# Mutating a helical minibinder against a bacterial acyltransferase-domain protein

The starting design is a 78-residue minibinder whose three helices lie against a largely hydrophobic, helical surface of its target, a bacterial phospholipid/glycerol acyltransferase domain-containing protein. All structures and binding effects described here are computed, and none has been tested experimentally.

Target sequence: MTDIRAKILYGVSVPMIKAFSGTMLDMDVDRKNPLPEGAKIIAPNHPSMIDPFIMASILGHRSYILITDVMFHVPIIGAYLRRLGHIPVAPGRGQTAIACAMEHLQAGHTVMIFPEGANSPRNGGFAKERTGVARMAIASGAPVIPTGIFLQRDRLQTLKSVVSGKTQYSNWYLRGPYAITMGPPMEFGGEVEDHDHVKDTAHQIMLKIMCLAAESQQRWYRNNPPLTGELEVP

Starting binder: SMKKMIKAYEEAYKNVIDMIEYMENDDDDDDDDEDLEELYKVEKLFEKMGKKLKKVKNVEEAYKEFEKFMKKLIEGDD

The predicted pose of the binder on its target:
Amino acid sequence: MTDIRAKILYGVSVPMIKAFSGTMLDMDVDRKNPLPEGAKIIAPNHPSMIDPFIMASILGHRSYILITDVMFHVPIIGAYLRRLGHIPVAPGRGQTAIACAMEHLQAGHTVMIFPEGANSPRNGGFAKERTGVARMAIASGAPVIPTGIFLQRDRLQTLKSVVSGKTQYSNWYLRGPYAITMGPPMEFGGEVEDHDHVKDTAHQIMLKIMCLAAESQQRWYRNNPPLTGELEVP
Amino acid sequence: SMKKMIKAYEEAYKNVIDMIEYMENDDDDDDDDEDLEELYKVEKLFEKMGKKLKKVKNVEEAYKEFEKFMKKLIEGDD
Repeated sequence: MTDIRAKILYGVSVPMIKAFSGTMLDMDVDRKNPLPEGAKIIAPNHPSMIDPFIMASILGHRSYILITDVMFHVPIIGAYLRRLGHIPVAPGRGQTAIACAMEHLQAGHTVMIFPEGANSPRNGGFAKERTGVARMAIASGAPVIPTGIFLQRDRLQTLKSVVSGKTQYSNWYLRGPYAITMGPPMEFGGEVEDHDHVKDTAHQIMLKIMCLAAESQQRWYRNNPPLTGELEVP
Repeated sequence: SMKKMIKAYEEAYKNVIDMIEYMENDDDDDDDDEDLEELYKVEKLFEKMGKKLKKVKNVEEAYKEFEKFMKKLIEGDD
């Protein structure tokens, strides 16, 4: 494990991701605040499989992302994720992944977690948030940067693949609008042992994410109005 | 597109060159020799890829060469 190899991979992969997003996607990024220095938690909604890569490409510095362990078994991609130090999340093993993320926060690093714990429903809306983001925020004191992603769900392409001998279905987004709004930092105190407080904290974060995703959608259509009732068709 | 792939390659190559120049010129001491040697190996990979990109005839050939290049970069195997 060499730190320089990780720096090289980061410095190479970001331009390549930006080339993809700049040519295939209609990117629209709005930040409400400069990102705070030091430890922080980026918390976006998760409509597609490309979200961790796009988010990583716009931060301007390395991040450590909680990613389903299945991706770590994909040839070439798995080695890439491991060398960059991303955090595998196995089913039923969320506590281990959260502990790894907490070590990064203690080291002053940026952690990214998708509170939905899975892709958003393909046809619209959001999945029920999980509490990992709240537990990290409360235990670490690190600010949470809620982030709202809008993309056109009908453009998602389901890809069938075999990973470790098992068939996997994944929703990829290869072309279309991709709007992001990164909200102001949120800070949380209290005790992780207060289960109701943890659930409420996770819900507050998710509500903000939903609002920011709606803002991303509204900004996209304001700048790209659909044809309306005054349409003159030749 | 081939043009976008080449631009991404060029930007990535510049980032590696910048890392090399920083380490060669901003010497806190000699403990960077292992890192600098690794950077020189990566520079060689970029030089070889640059030559191959000049010889490809179409996008499909360029994609195959880029995949080989990325595999070597990610896995660190020669």

Target residues are always labelled as such, and all others belong to the binder. Helix 1 runs along the target from its T23 to its K7. Helix 2 covers target I4, I8 and V12 and forms a salt bridge with target R5. Helix 3 meets target L9, V12 and M16 and reaches across to target I76, A79, Y80 and R83. Each candidate is built from, and compared with, the best design so far, called the incumbent.

## F66->L + D77->L

In helix 3, F66 rests on target M16, while D77 has no stable partner. The candidate is a better predicted binder and becomes the incumbent. L66 still meets target M16, and L77 settles against target R5, I8 and L9, with a backbone hydrogen bond to target R83. Covering that nonpolar surface plausibly helps, although either mutation could contribute.

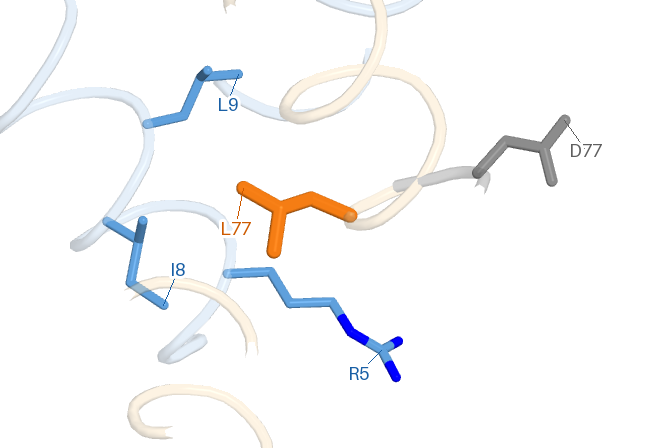
D77->L beside target R5, I8 and L9, with the old binder overlaid on the new pose, the old side chain gray, the new one orange and target residues blue. Throughout, dashed lines are the polar contacts of just the one model drawn; some don't hold up in repeat predictions, and the text doesn't count them.

## A12->V + F46->N

A12 in helix 1 sits against target V12 and P15, and F46 in helix 2 also touches target V12. This pair gives a much poorer predicted binder, with no reliable placement on the target. Branched valine may crowd a tight spot, and polar asparagine may weaken the hydrophobic face.

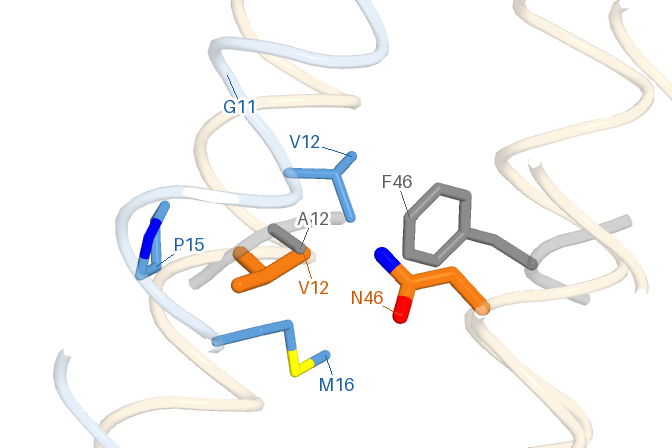
A12->V + F46->N near target G11, V12, P15 and M16.

## K4->I + L77->D

K4 in helix 1 touches target T23 and hydrogen-bonds to the backbone of target G22, while L77 covers target R5, I8 and L9. The candidate is a comparable predicted binder, so the incumbent stays. Binder I4 meets target A19 and T23, whereas D77 loses the leucine's contacts. A gain at one site may offset a loss at the other.

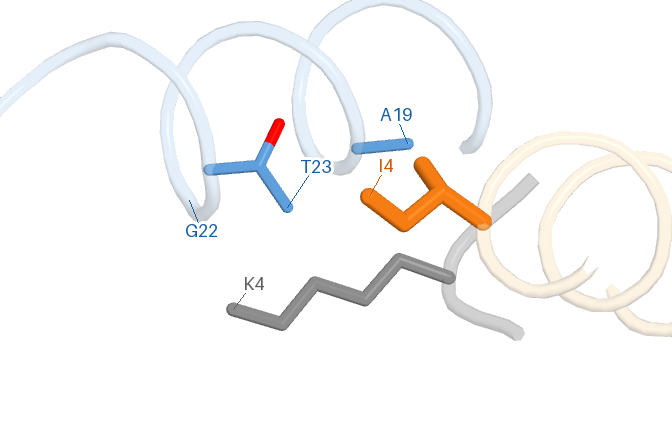
K4->I beside target A19, G22 and T23.

## A12->L + I74->W

A12 faces target V12 and P15, and I74 in helix 3 nestles among target I76, A79 and Y80. The result is a far poorer predicted binder. The binder relocates, putting L12 on target M16 and A19, and W74 on target M71, V74, L159, S161 and W172. The original arrangement probably cannot accommodate one or both larger side chains.

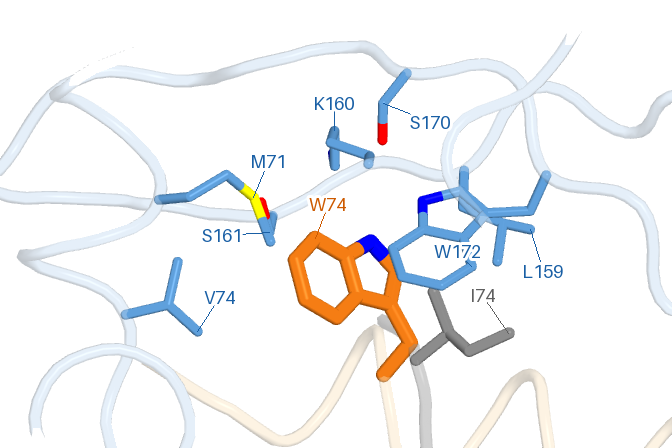
I74->W among target M71, V74, L159, S161 and W172, with the old binder overlaid on the new pose.

## D35->Y + E38->Q

On helix 2, D35 touches target I4 and E38 forms the salt bridge with target R5. Replacing both yields a much poorer predicted binder. No convincing bound arrangement emerges. Neutral glutamine cannot keep the charge pairing, which may matter, but the bulky tyrosine could also be responsible.

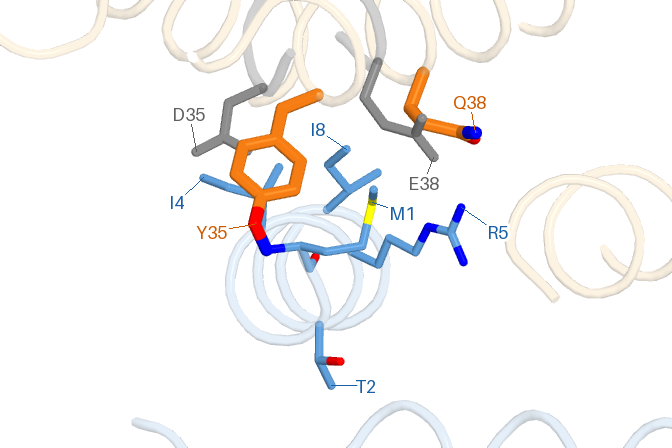
D35->Y + E38->Q near target M1, T2, I4, R5 and I8.

## E11->F + M19->Q

Along helix 1, E11 leans on target P15, and M19 on target K7 and I8. This candidate is a poorer predicted binder. In its altered pose, F11 reaches target P15 and M16, but Q19 finds no lasting contact. Losing methionine's nonpolar reach may cost more than the ring adds.

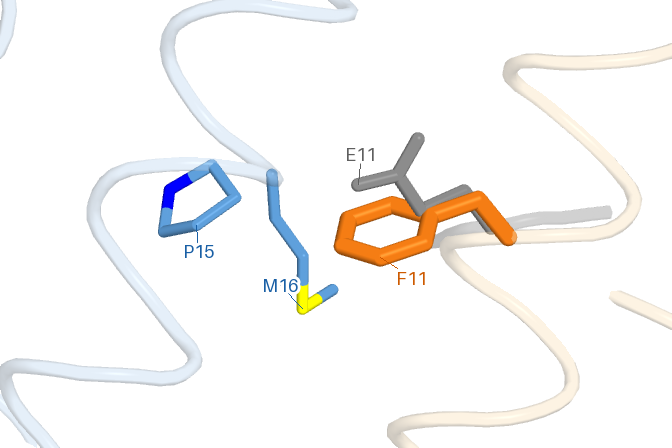
E11->F beside target P15 and M16, with the old binder overlaid on the new pose.

## A12->F + D35->I

A12 lies against target V12 and P15, and D35 against target I4. A poorer predicted binder results. The binder sits differently, with F12 on target M16 and F20, and I35 on target A79. The move is consistent with there being little room at position 12 in the original pose.

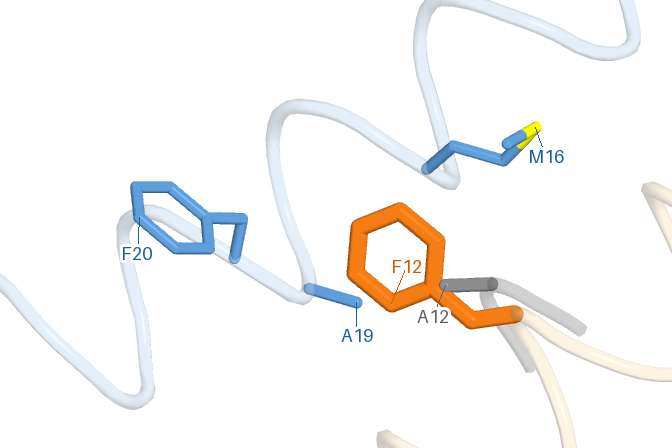
A12->F near target M16, A19 and F20, with the old binder overlaid on the new pose.

## K4->I + E11->Q

K4 contacts target G22 and T23, and E11 touches target P15. Together the mutations make a better predicted binder, and both join L66 and L77 in the incumbent. Binder I4 stays on target T23 without the hydrogen bond to target G22, and Q11 stays on target P15. The contacts do not explain the gain, though uncharged side chains may be easier to bury on this uncharged stretch.

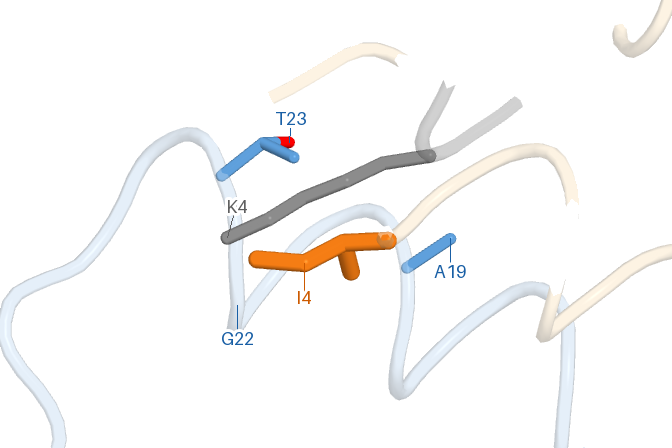
K4->I alongside target A19, G22 and T23.

## A8->G + D78->N

A8 in helix 1 fits against target P15 and A19, while the terminal D78 touches target A79. The candidate is about as good a predicted binder as the incumbent and is not retained. G8 only grazes its partners, N78 keeps target A79, and F69 gains contact with target M16. These small changes may balance out.

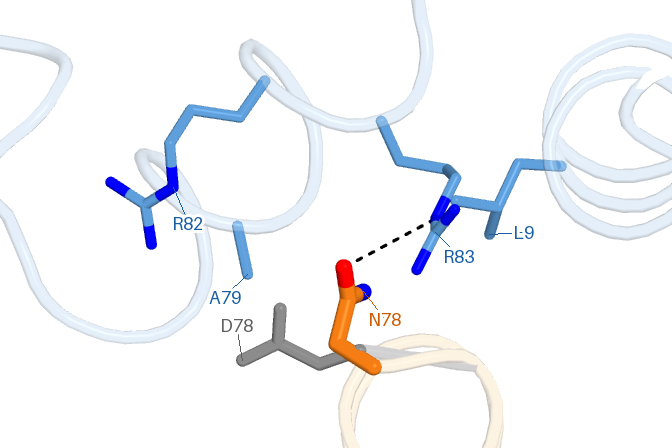
D78->N near target L9, A79, R82 and R83.

## L73->V + D78->N

L73 in helix 3 covers target L9 and V12, and D78 rests on target A79. Neither a better nor a poorer predicted binder emerges, so the incumbent stands. The shorter V73 only brushes its partners, while N78 keeps its contact. Close packing at position 73 seems to be dispensable here.

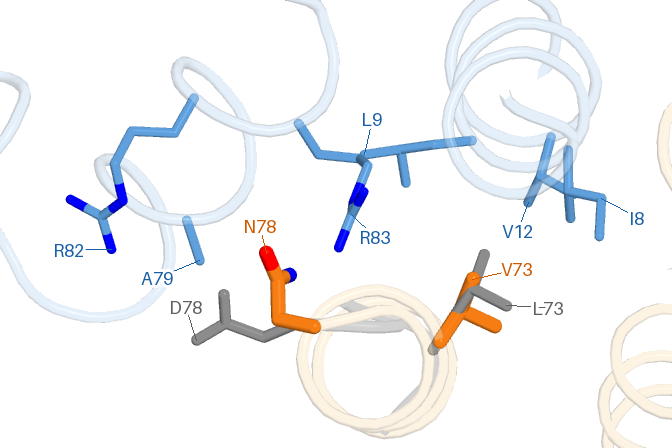
L73->V + D78->N with target I8, L9, V12, A79, R82 and R83.

## Y9->V + F46->Y

Y9 in helix 1 skims target M16, and F46 presses on target V12. This is a far poorer predicted binder. V9 remains marginal, and Y46 makes only glancing contact with target V12 and M16. The added hydroxyl may be unwelcome in a nonpolar site, or valine may destabilize helix 1.

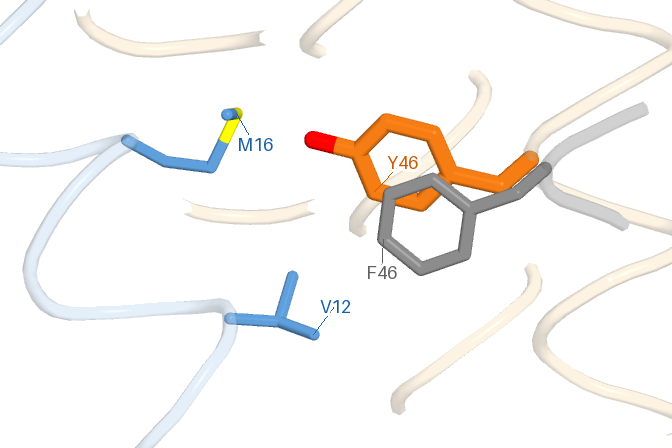
F46->Y beside target V12 and M16.

## M19->V + E38->D

M19 spans target K7 and I8, and E38 pairs with target R5. Shortening both produces a poorer predicted binder. V19 now meets target I4 and I8, and D38 keeps the salt bridge. D35 switches from target I4 to target R5, while V42 loses target I8. Charge pairing apparently does not make up for the rearranged packing.

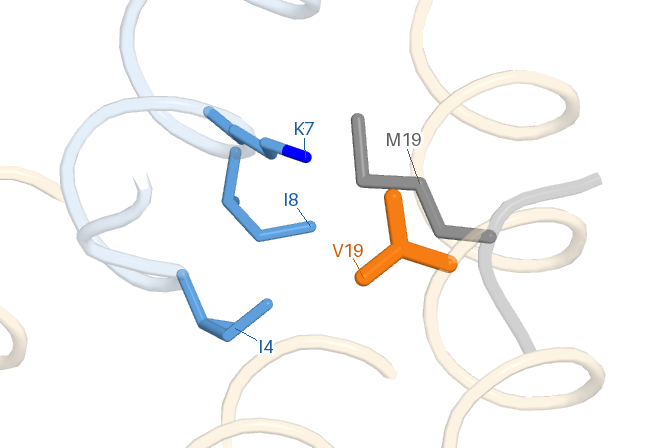
M19->V near target I4, K7 and I8.

## A12->K + K71->R

A12 adjoins target V12 and P15, and K71 in helix 3 lies on target I76. The candidate is a much poorer predicted binder, and its position on the target is uncertain. A long, charged lysine in a snug nonpolar site seems a likelier cause than the conservative change to arginine.

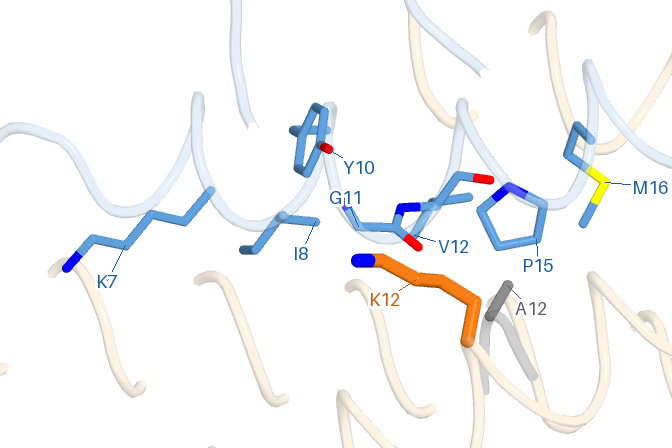
A12->K near target G11, V12, P15 and M16, with the candidate overlaid on the earlier design's pose.

## A8->V + Y63->F

A8 touches target P15 and A19, while Y63 in helix 3 hydrogen-bonds to target T23. These modest changes give a far poorer predicted binder. V8 keeps both partners, but F63 disengages, and Q11, M70 and I74 also lose contacts. The missing hydroxyl, a wedging effect of valine, or both could be responsible.

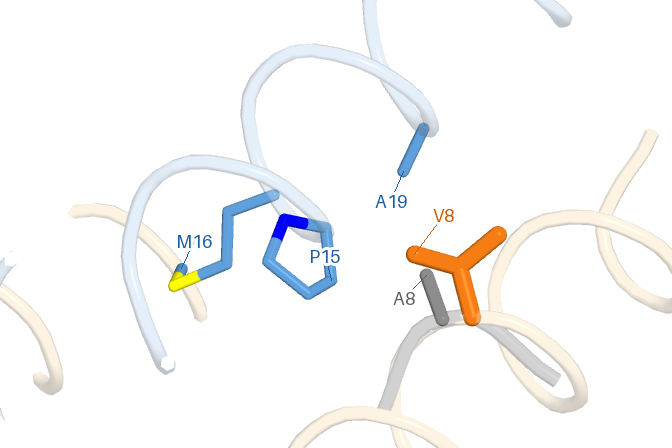
A8->V beside target P15, M16 and A19.

## L77->D + D78->N

L77 covers target R5, I8 and L9 and makes a backbone hydrogen bond to target R83, while D78 touches target A79. What results is a much poorer predicted binder. D77 trades the leucine's contacts for a salt bridge with target R5, and N78 comes away. Since D78->N is tolerated in other pairs, losing leucine is the likelier cause, a cost that K4->I may have masked earlier.

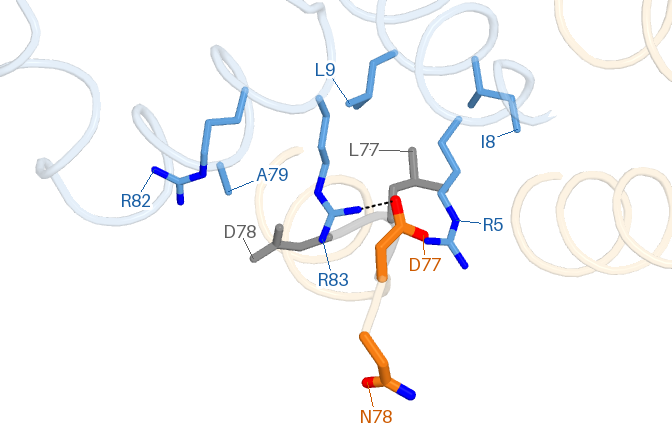
L77->D + D78->N with target R5, I8, L9, A79, R82 and R83.

## D32->H + E75->Y

D32 in helix 2 has no regular target partner, and E75 in helix 3 touches target I76. The candidate is a poorer predicted binder. H32 stays unengaged, while Y75 lies on target I76 and A79 and hydrogen-bonds to the former's backbone. However, M19 loses target K7, M70 loses target S13 and I74 loses target I76, which may outweigh the local gain.

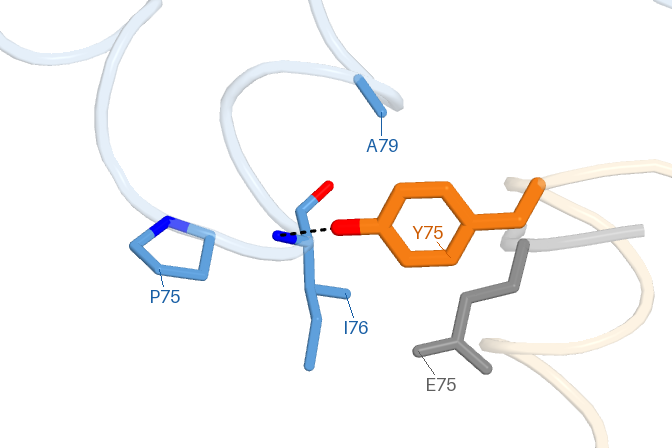
E75->Y beside target P75, I76 and A79.

## S1->N + I74->M

The N-terminal S1 grazes target T23, and I74 sits among target I76, A79 and Y80. This combination is a far poorer predicted binder. N1 remains peripheral, M74 exchanges target I76 for target L9, and M70, L73 and E75 lose contacts. Compact, branched isoleucine may seat helix 3 better than flexible methionine.

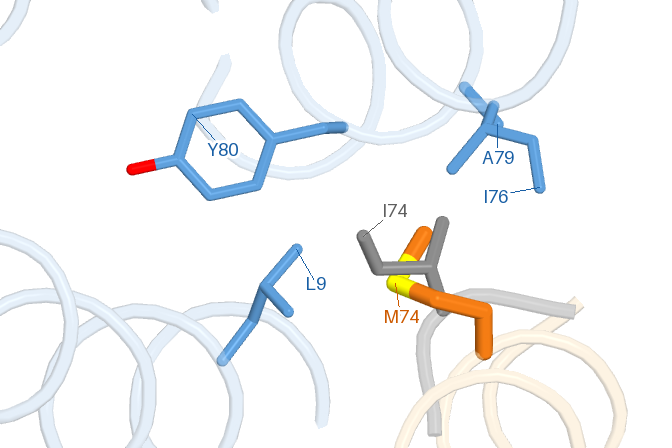
I74->M among target L9, I76, A79 and Y80.

## V16->L + E38->Y

V16 in helix 1 lightly touches target V12, and E38 pairs with target R5. The mutations leave a much poorer predicted binder. L16 makes no consistent contact, and Y38 lies on target R5 and I8 without a salt bridge. V42 loses target I8, and L77 loses target I8 and L9, suggesting that the ring displaces useful packing.

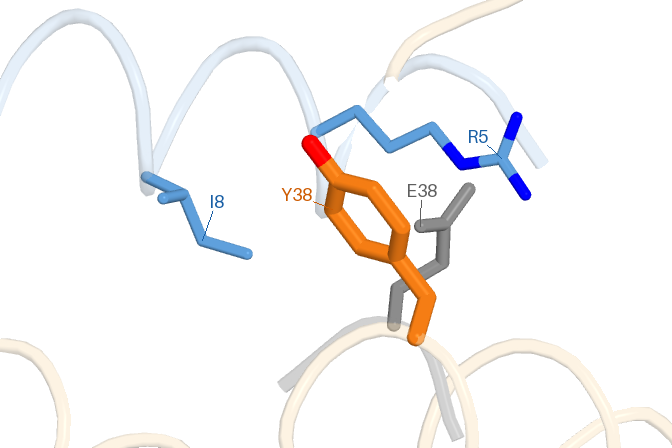
E38->Y beside target R5 and I8.

## The final design

The best design carries K4->I + E11->Q + F66->L + D77->L. It is a far better predicted binder than the start, and its interface is modelled with confidence.

Final binder: SMKIMIKAYEQAYKNVIDMIEYMENDDDDDDDDEDLEELYKVEKLFEKMGKKLKKVKNVEEAYKELEKFMKKLIEGLD

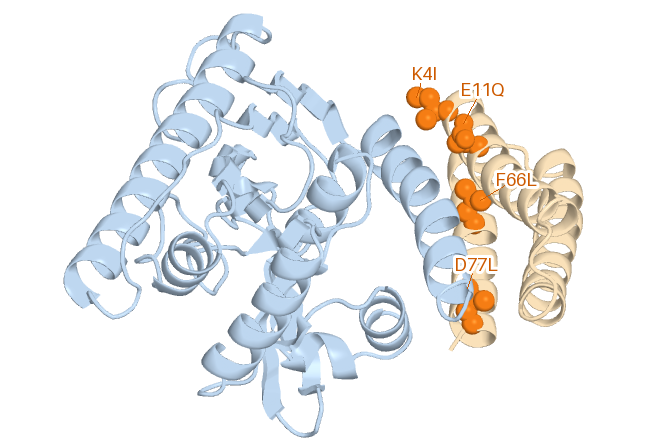
The whole final complex, with the target pale blue, the binder pale orange and the side chains that differ from the start as orange spheres.

## What this target wants from a binder

The predictions favor a continuous hydrophobic face over target I4, I8, L9, V12 and M16, supplied by M19, L39, V42, F46, L66, M70 and L77, with I74 against target I76, A79 and Y80. They favor small residues at positions 8 and 12, beside target P15, and the uncharged pairing of binder I4 and Q11. Polar contacts frame this face: E38 pairs with target R5, Y63 hydrogen-bonds to target T23, and N15 to the backbone of target G11. Positions 73 and 78 appear to tolerate conservative changes.

Because the mutations come in pairs, these preferences for single positions are inferences. The predictions argue against enlarging A8 or A12, adding polarity at positions 19, 46 or 77, replacing I74 with methionine or tryptophan, and removing the charge of E38 or the hydroxyl of Y63. They favor adding contacts only where the surrounding packing stays intact.